Reading an antibody's interface with the toxin RelE

The surface this antibody covers on the addiction module toxin RelE combines exposed strand backbone, hydrophobic side chains from strands and helices, and a loop carrying acidic residues.

The target sequence is: MTPRTQEKLRYAVAILETVQPIPTKFVKKLTNTDFYELRVSVDNEVRVILFAADNENINLASSVVLLNGFVKKSTKDYDKEITKAINILRRLL

The starting antibody Fv is: VH: QVQLVQSGAEVKKPGSSVKVSCKASGGTFSNYGYSWVRQAPGQGLEYLGWIDAYDGRTYYNEKFKGRVTITADKSTSTAYMELSSLRSEDTAVYYCARNYRKLIFINFRGEYWGQGTMVTVSS VL: DVVMTQSPLSLPVTLGQPASISCRSSQSSLFLVRNRSKYWFQQRPGQSPRRLIYKVSNRDSGVPDRFSGSGSGTDFTLKISRVEAEDVGVYYCMQDFLGLATFGQGTKLEIK

The predicted pose of the binder on its target:
């Protein structure tokens, strides 16, 4: 991951930490799942799967879990990455 | 009003098992999780684990190395904690508490507690 | 795993004076943001624990306004603006992570 992408990712995480409501440019709900995605677009479309630990609405959650990150190349990537995210949550328990 | 009523005090010998009950009222039992916490005399609070009353999933603190079993009975609105291979160190007050339940996960919020059940392990 | 460290563990206080208890969670940093699933409980002698503060700074119903919580990240604090005789007991901080509750060691508050 390039230094520029790392910088933009750090900024997006800081927005997630401090800003409410979170601008939709940074965070979107993943339809038909229990997850959200953190969105960073620099040279690549970088995504991080998010889980709002104590509220379905991420803007109201007191804690948010950052799970797997990936470079999005197609919408097909989400099925695989959501499966990984579920497995990560199960291992954290 | 939410109420968690636990079974009465128990005196047990080392090596035996104890099963403590926690009857919940003031809500739909299966909408929640139930946690167990213990407190040895003069000591702090120690978390044992939880059960999701909706689907029966459980979590256990590794410290107890498979000695603890948590179950739930929807028909009687009762959660149970069983501790086996009892030692003198297991002498404690055992509390149940009702958790917030969302999706496939549980949150311990500590809003409602049972009255506690004293379990004494002595020869 | 997360460790919750309370300070002090013993807190003798003169009646009517302020009291402050701090709690620090060990870092589980890489997976959590906001990190506000933090709670305070009071346990009076012979009683079950009672929640005082939920989600860092929210008082439960029936908790006097002399109790307040604050904090950010891994550090959080319970304050009592003026200690009363009924405040005697042990105070616990706690963090929830998906149902795994981790308690601090407890702070015994006494009137000196």
């Amino acid at each position: 991951m390039t230094p520029r992408t790392q910088e933009k990712l750090r900024y997006a995480v800081a927005i997630l930490e401090t800003v409410q409501p979170i601008p939709t440019k940074f965070v979107k709900k993943l339809t038909n799942t229990d997850f959200y995605e953190l969105r960073v677009s620099v040279d690549n479309e970088v995504r991080v799967i998010l889980f709002a630990a104590d509220n379905e609405n991420i803007n109201l959650a007191s804690s948010v879990v950052l799970l797997n990150g990936f470079v999005k190349k197609s919408t097909k990537d989400y099925d695989k990455e959501i499966t990984k995210a579920i497995n990560i949550l199960r291992r954290l328990l | 009003q939410v109420q968690l009523v636990q079974s009465g005090a128990e005196v047990k010998k080392p090596g035996s098992s104890v099963k403590v009950s926690c009857k919940a009222s003031g809500g739909t039992f299966s909408n929640y999780g139930y946690s167990w916490v213990r407190q040895a005399p003069g000591q702090g609070l120690e978390y044992l684990g939880w059960i999701d009353a909706y689907d029966g999933r459980t979590y256990y603190n590794e410290k107890f190395k498979g000695r603890v079993t948590i179950t739930a009975d929807k028909s009687t609105s009762t959660a149970y904690m069983e501790l086996s291979s009892l030692r003198s160190e297991d002498t404690a007050v055992y509390y149940c508490a009702r958790n917030y339940r969302k999706l496939i996960f549980i949150n311990f919020r500590g809003e409602y507690w049972g009255q506690g059940t004293m379990v004494t392990v002595s020869s | 795993d997360v460790v919750m460290t309370q300070s002090p563990l013993s807190l003798p206080v003169t009646l009517g004076q302020p009291a402050s208890i701090s709690c620090r969670s060990s870092q589980s940093s890489l997976f959590l943001v906001r990190n506000r699933s933090k709670y305070w409980f009071q346990q009076r002698p012979g009683q079950s624990p009672r929640r005082l503060i939920y989600k860092v700074s929210n008082r439960d119903s029936g908790v006097p306004d002399r109790f307040s919580g604050s904090g950010s990240g891994t550090d959080f604090t319970l304050k009592i603006s003026r200690v009363e005789a009924e405040d005697v007991g042990v105070y616990y901080c706690m963090q929830d992570f998906l149902g795994l509750a981790t308690f601090g060691q407890g702070t015994k508050l006494e009137i000196k």

Numbering runs sequentially along each chain, with no antibody numbering scheme, and antibody residues are marked heavy or light. None of these antibodies has been made or tested, so structures and binding effects alike are predictions. Each round makes substitutions in the template, the best design so far.

Light Arg34 hydrogen-bonds to the backbone of target Leu16, Ile58 and Ala61, rests against Val64, and bonds to Glu17 through its own backbone. Is light p.Arg34Met a predicted improvement or a regression in binding? A large regression. The variant cannot be placed reliably on the target. Methionine is long and flexible but lacks arginine's hydrogen-bond donors, which likely accounts for the loss.

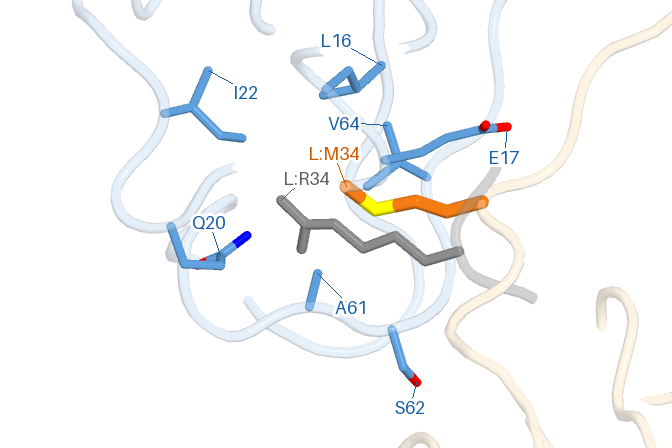
Light p.Arg34Met, with the old side chain gray, the new one orange, and target residues including Leu16, Glu17 and Ala61 blue. These views use one predicted model apiece and draw its polar contacts as dashes; the text counts only contacts that most of the models share.

What is the expected affinity change when light p.Arg34Val replaces that same backbone-binding arginine? A large decrease. No dependable structure emerges, but a short, nonpolar branch presumably can neither reach nor satisfy the target's carbonyl oxygens.

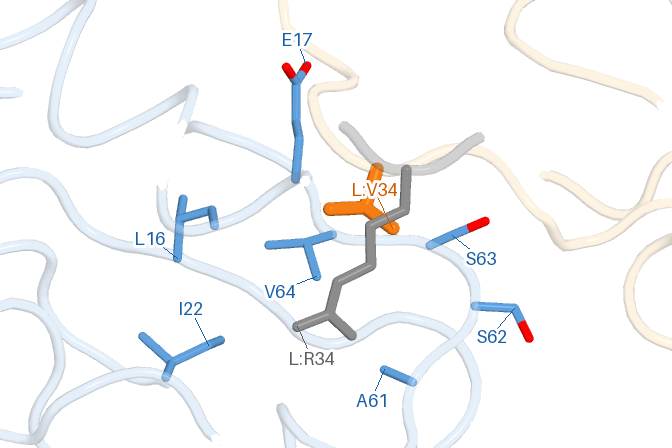
Light p.Arg34Val beside target Leu16, Glu17, Ala61 and Val64.

Heavy Leu103 lies against target Asp34 and Glu56, while heavy Asn107 bonds to the backbone of target Ala53 and touches Asp54. How does predicted affinity respond to changing both along with the arginine, in heavy p.Leu103Gly/heavy p.Asn107Gly/light p.Arg34Asn? It falls steeply, and the binding geometry is uncertain. Asparagine may be too short to stand in for arginine, and the glycines may loosen heavy CDR3, but their effects cannot be separated.

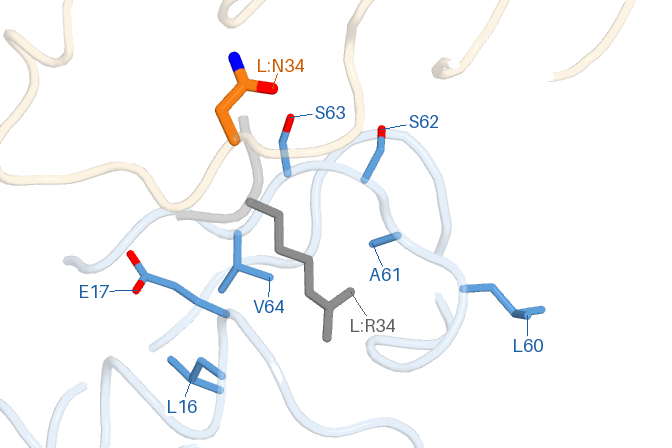
Light p.Arg34Asn with target Leu16, Glu17, Leu60 and Ala61.

Light Val33 nestles among target Leu16, Glu17, Val64 and Leu66, pairing backbones with Val64. Does light p.Val33Ile improve on the template's modelled binding or set it back? It sets it back. The new contacts are unresolved, though a loss from one added carbon suggests a closely fitted site.

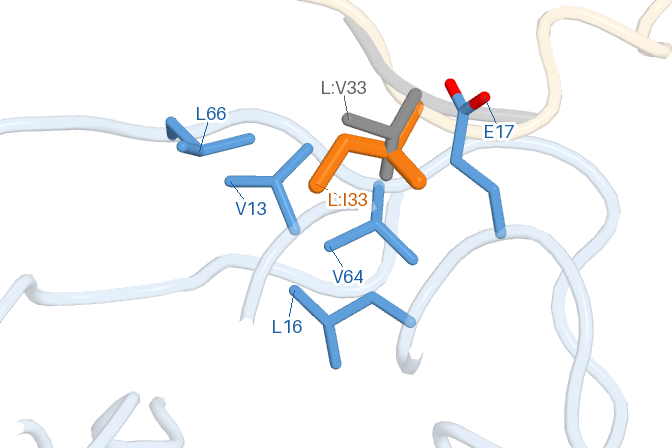
Light p.Val33Ile among target Val13, Leu16, Glu17, Val64 and Leu66.

In heavy CDR3, Lys102 lies along target Asn55 and Glu56. What affinity change is expected from heavy p.Lys102Asp? A large decrease. There is no trustworthy complex to inspect, but the new negative charge is probably repelled by target Asp54 and Glu56.

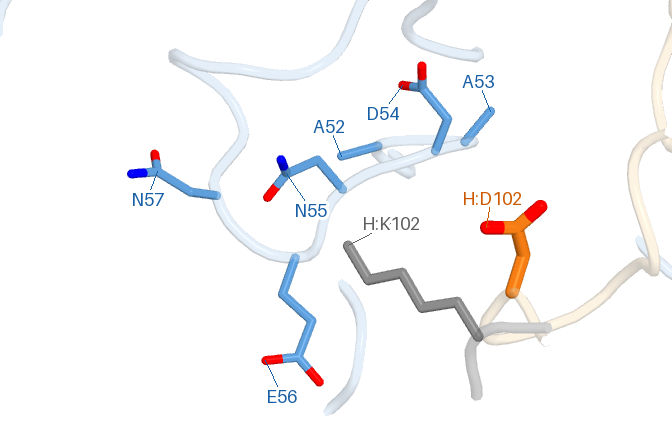
Heavy p.Lys102Asp, laid onto the template's pose, near target Asp54, Asn55 and Glu56.

Back in light CDR1, Arg34 still bridges the backbone of target Leu16, Ile58 and Ala61. What does light p.Arg34Ile do to predicted affinity? It drops sharply, leaving no clear binding arrangement. Isoleucine is bulkier than valine but just as unable to donate side-chain hydrogen bonds, so hydrophobic bulk seems a poor exchange for the guanidinium group.

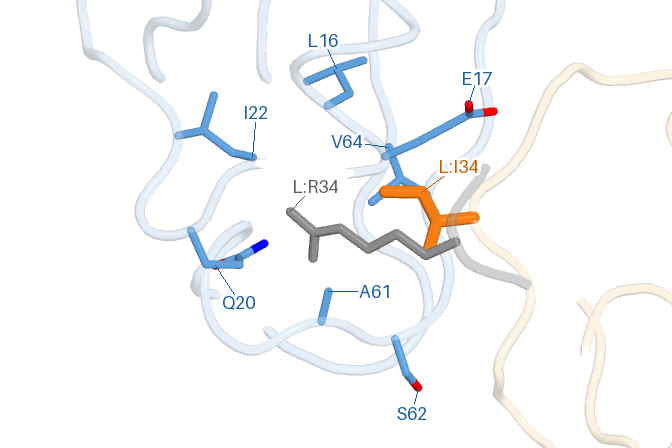
Light p.Arg34Ile near target Leu16, Glu17, Ala61 and Val64.

Heavy Tyr100, in CDR3, makes no persistent contact with the target. Is heavy p.Tyr100Arg a step forward or back for modelled binding? A step back, and the variant's placement is unclear. Contacts do not explain this; the tyrosine may help support the loop's shape.

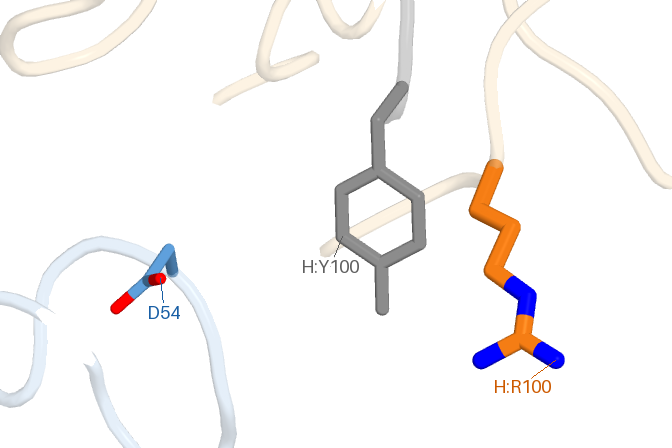
Heavy p.Tyr100Arg shown with target Asp54.

Heavy Phe105 touches target Phe51, Leu89 and Leu93, light Phe31 pairs backbones with target Leu66, and light Phe97 meets target Val65 and Leu92. What is the expected affinity change for heavy p.Phe105Met/light p.Phe31His/light p.Phe97Met? None to speak of, and the template stays. Heavy Met105 keeps only the Phe51 contact, light His31 preserves the backbone bond, and light Met97 makes no lasting contact. None of these phenylalanines appears indispensable, and a bond made through the backbone can outlast a change of side chain.

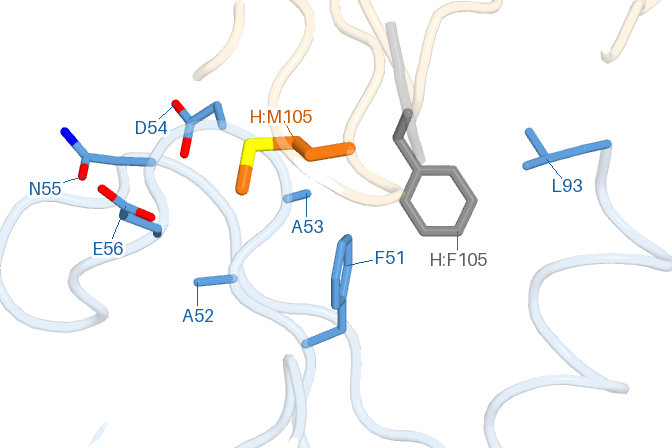
Heavy p.Phe105Met with target Phe51, Ala53 and Leu93.

Light Val33 sits between the target helix bearing Leu16 and Glu17 and the strand bearing Val64 and Leu66. How does predicted affinity change with light p.Val33Tyr? It falls. The complex is too uncertain to read contacts from, but an aromatic ring is probably too large for a space that suits valine.

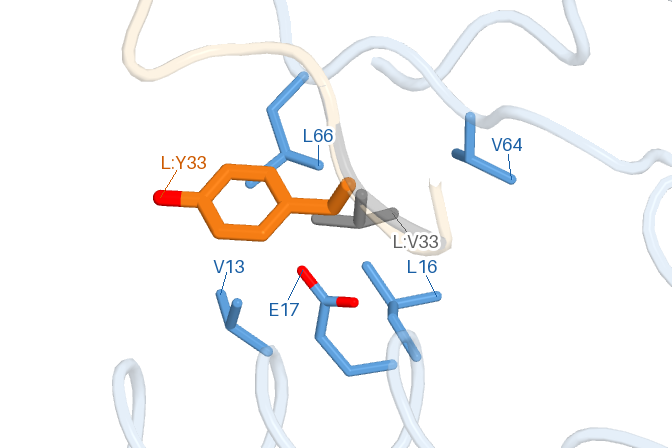
Light p.Val33Tyr beside target Val13, Leu16, Glu17, Val64 and Leu66.

At that same junction of helix and strand, is light p.Val33Ala an improvement or a regression in computed binding? A regression, again without a settled structure. Alanine likely leaves part of the hydrophobic site empty. With both larger and smaller side chains losing ground, the position appears to select for size and shape.

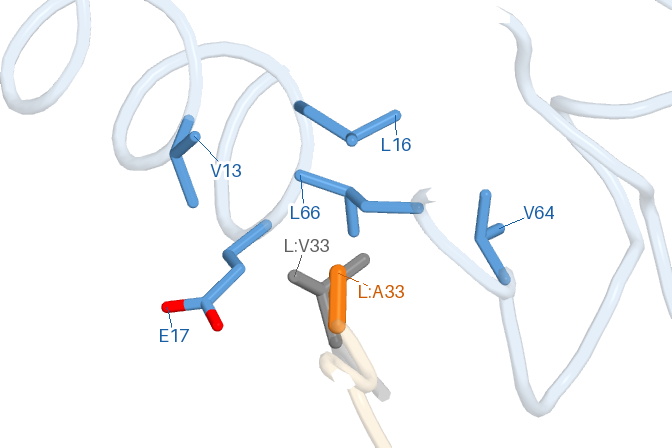
Light p.Val33Ala with target Val13, Leu16, Glu17, Val64 and Leu66.

Heavy Lys102 contacts target Asn55 and Glu56, heavy Phe105 contacts Phe51, Leu89 and Leu93, and light Phe97 contacts Val65 and Leu92. What affinity change is expected from heavy p.Lys102Tyr/heavy p.Phe105Thr/light p.Phe97Leu? An increase, and this variant becomes the template. Heavy Tyr102 lies along the target from Phe51 through Glu56 and hydrogen-bonds to the backbone of Ala52, Asn55 and Glu56. Heavy Thr105 still reaches target Phe51 and Leu93, while light Leu97 has no regular partner on the target.

The neighbours adjust too. Heavy Ile104 now meets target Leu89, and light Leu98 meets Val65. Heavy Asn107 loses its packing against target Asp54, heavy Arg109 its bond to that residue's backbone, and light Asn35 its backbone pairing with Ser62. A tyrosine that offers both a flat packing surface and a hydroxyl is a plausible source of the gain, but the three substitutions arrive together and none can take sole credit.

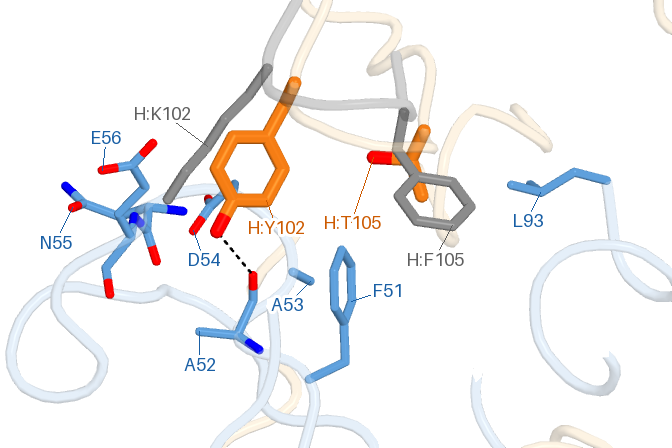
Heavy p.Lys102Tyr/heavy p.Phe105Thr with target Phe51 through Glu56 and Leu93.

In this template, heavy Ile104 rests against target Phe51, Leu89 and Arg90. Light Arg34 keeps its bonds to target Leu16, Glu17, Ile58 and Ala61, and light Arg36 touches Ser62 and bonds through its backbone to Ser62 and Ser63. Where does predicted affinity go with heavy p.Ile104Leu/light p.Arg34Tyr/light p.Arg36Asn? Far down, and the new contacts cannot be assigned. Losing light Arg34 is a likely contributor, given the single substitutions there, though the other two changes may also matter.

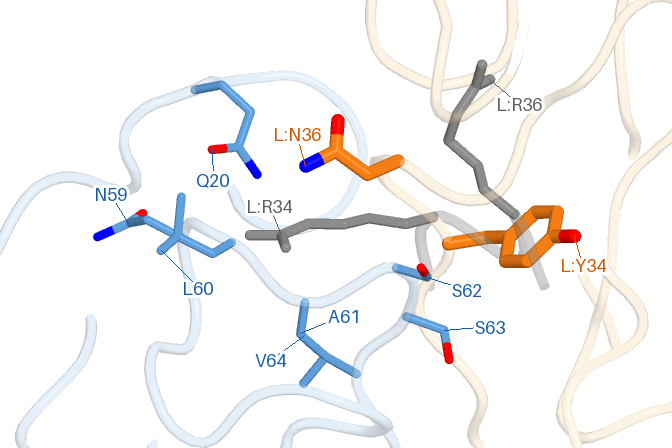
Light p.Arg34Tyr/light p.Arg36Asn near target Ala61, Ser62, Ser63 and Val64.

Heavy Arg109, in CDR3, now only grazes target Asp54. Is heavy p.Arg109Asn better or worse than the template in predicted binding? Better, and it is carried forward. The asparagine itself does not consistently reach the target, but heavy Asn107 returns to target Asp54 and light Asn35 regains its backbone bond with Ser62. Meanwhile heavy Thr105 loses contact with target Phe51, and light Leu98 with Val65. The benefit is probably indirect, with a smaller side chain letting nearby loops settle differently.

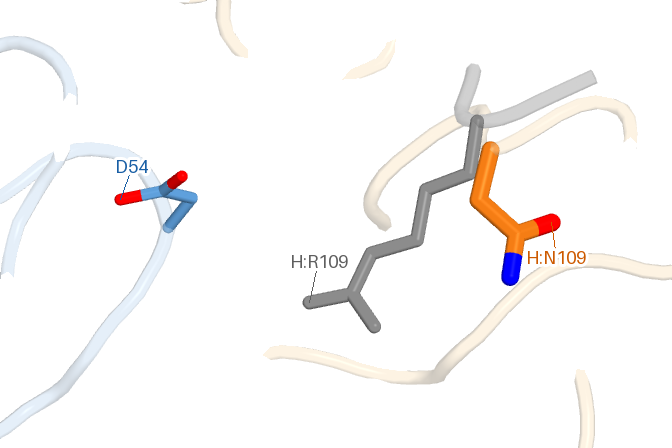
Heavy p.Arg109Asn shown with target Asp54.

Light Leu32 leans on target Val65, between two light CDR1 residues that pair backbones with the target strand. What is the expected affinity change for light p.Leu32Thr? An increase, giving a new template. Light Thr32 keeps the Val65 contact and heavy Thr105 regains target Phe51, although the backbone of light Arg34 loses its bond to Glu17. The contacts alone do not account for the gain. Threonine branches at its beta carbon and favors an extended backbone, which may help this stretch lie alongside the strand.

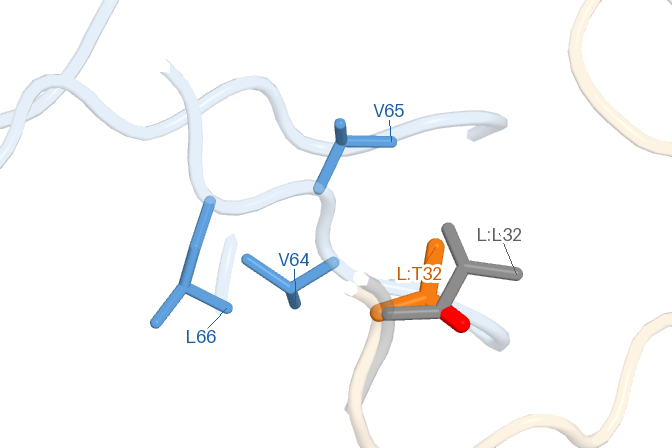
Light p.Leu32Thr beside target Val64, Val65 and Leu66.

Heavy Leu103 touches target Asp34, Phe51 and Glu56, light Thr32 touches Val65, and light Val33 fits against Leu16, Glu17 and Leu66 while pairing with Val64. How does predicted affinity respond to heavy p.Leu103Gly/light p.Thr32Ile/light p.Val33Ile? It falls a long way. Both isoleucines retain the old contacts, light Ile33 adds target Val13, and light Lys55 picks up Ser62. Heavy Gly103, however, only brushes target Asp34, and neighbouring heavy Tyr102 loses its packing with Phe51 and Ala52 and its bond to Ala52. The leucine may brace the tyrosine, but the glycine cannot take all the blame, since light p.Val33Ile is also unfavorable alone in the starting design.

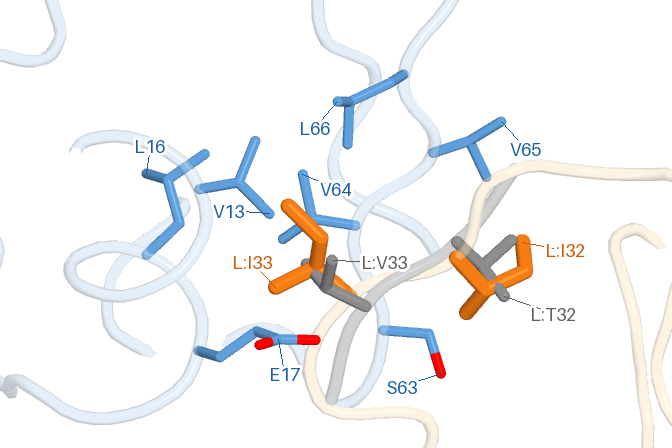
Light p.Thr32Ile/light p.Val33Ile with target Val13, Leu16, Glu17 and Val64 through Leu66.

Heavy Tyr102 covers target Phe51 through Glu56 and bonds to the backbone there, light Leu30 meets target Val65 and Leu92, and light Ser37 hydrogen-bonds to target Ser63. Is heavy p.Tyr102Phe/light p.Leu30Asp/light p.Ser37Asp an improvement or a regression in modelled binding? A regression, so the template stands. Heavy Phe102 keeps most of the packing but none of the hydrogen bonds, and light Asp30 no longer engages the target. Light Asp37 still bonds to target Ser63, though the backbone of light Arg36 stops doing so. The missing hydroxyl and the charge placed beside a hydrophobic patch are both plausible costs, and this round cannot tell them apart.

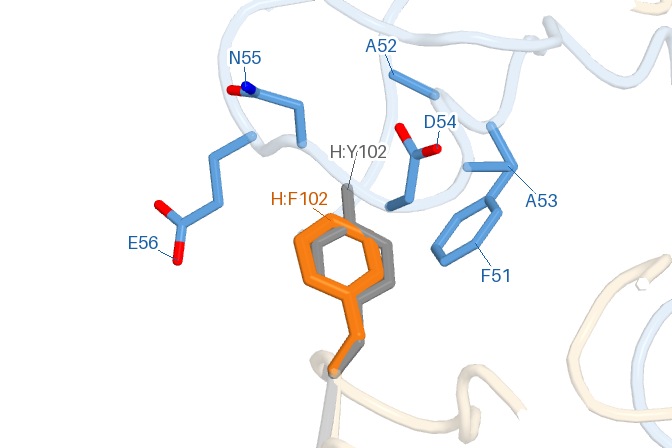
Heavy p.Tyr102Phe along target Phe51 through Glu56.

The best design of the series carries heavy p.Lys102Tyr/heavy p.Phe105Thr/heavy p.Arg109Asn/light p.Leu32Thr/light p.Phe97Leu. Its predicted binding is far better than that of the starting antibody, and its interface is modelled with confidence.

Its sequence is: VH: QVQLVQSGAEVKKPGSSVKVSCKASGGTFSNYGYSWVRQAPGQGLEYLGWIDAYDGRTYYNEKFKGRVTITADKSTSTAYMELSSLRSEDTAVYYCARNYRYLITINFNGEYWGQGTMVTVSS VL: DVVMTQSPLSLPVTLGQPASISCRSSQSSLFTVRNRSKYWFQQRPGQSPRRLIYKVSNRDSGVPDRFSGSGSGTDFTLKISRVEAEDVGVYYCMQDLLGLATFGQGTKLEIK

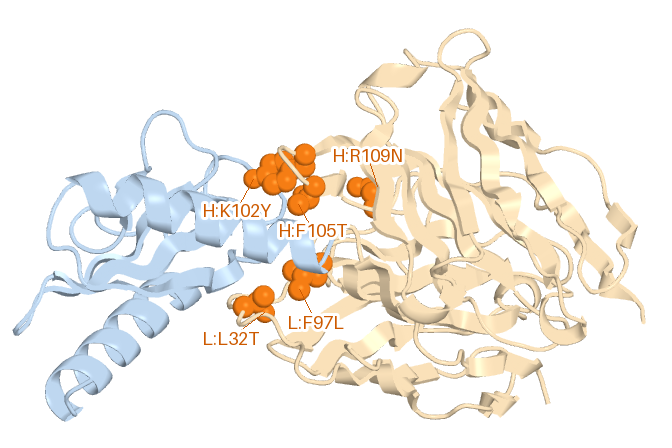
The whole final complex, with the target pale blue, the antibody pale orange, and side chains that differ from the start as orange spheres.

The predictions favor a binder that holds RelE mainly with two loops. Light CDR1 runs alongside target Ser62 through Leu66, pairing backbones through light positions 31, 33, 35 and 36. It does best with arginine at light 34 to bond to the backbone of target Leu16, Ile58 and Ala61, valine at light 33 to fit between helix and strand, and threonine in preference to leucine at light 32. Light Leu30 adds hydrophobic contact with target Val65 and Leu92, and from light CDR2, Lys55, which is never varied, forms a salt bridge with target Asp54.

Heavy CDR3 covers target Phe51 through Glu56. Here the favored combination has tyrosine at heavy 102, supplying both a ring and a hydroxyl, with leucine beside it at heavy 103, although the evidence for each comes from grouped substitutions. Heavy 105 and light 97 can do without aromatic rings, and heavy 109 fares better as asparagine than as arginine. The predictions argue against replacing light Arg34, enlarging or shrinking light Val33, putting a negative charge at heavy 102 beside the acidic loop, and exchanging heavy Tyr100 for arginine, even though that tyrosine has no lasting hold on the target.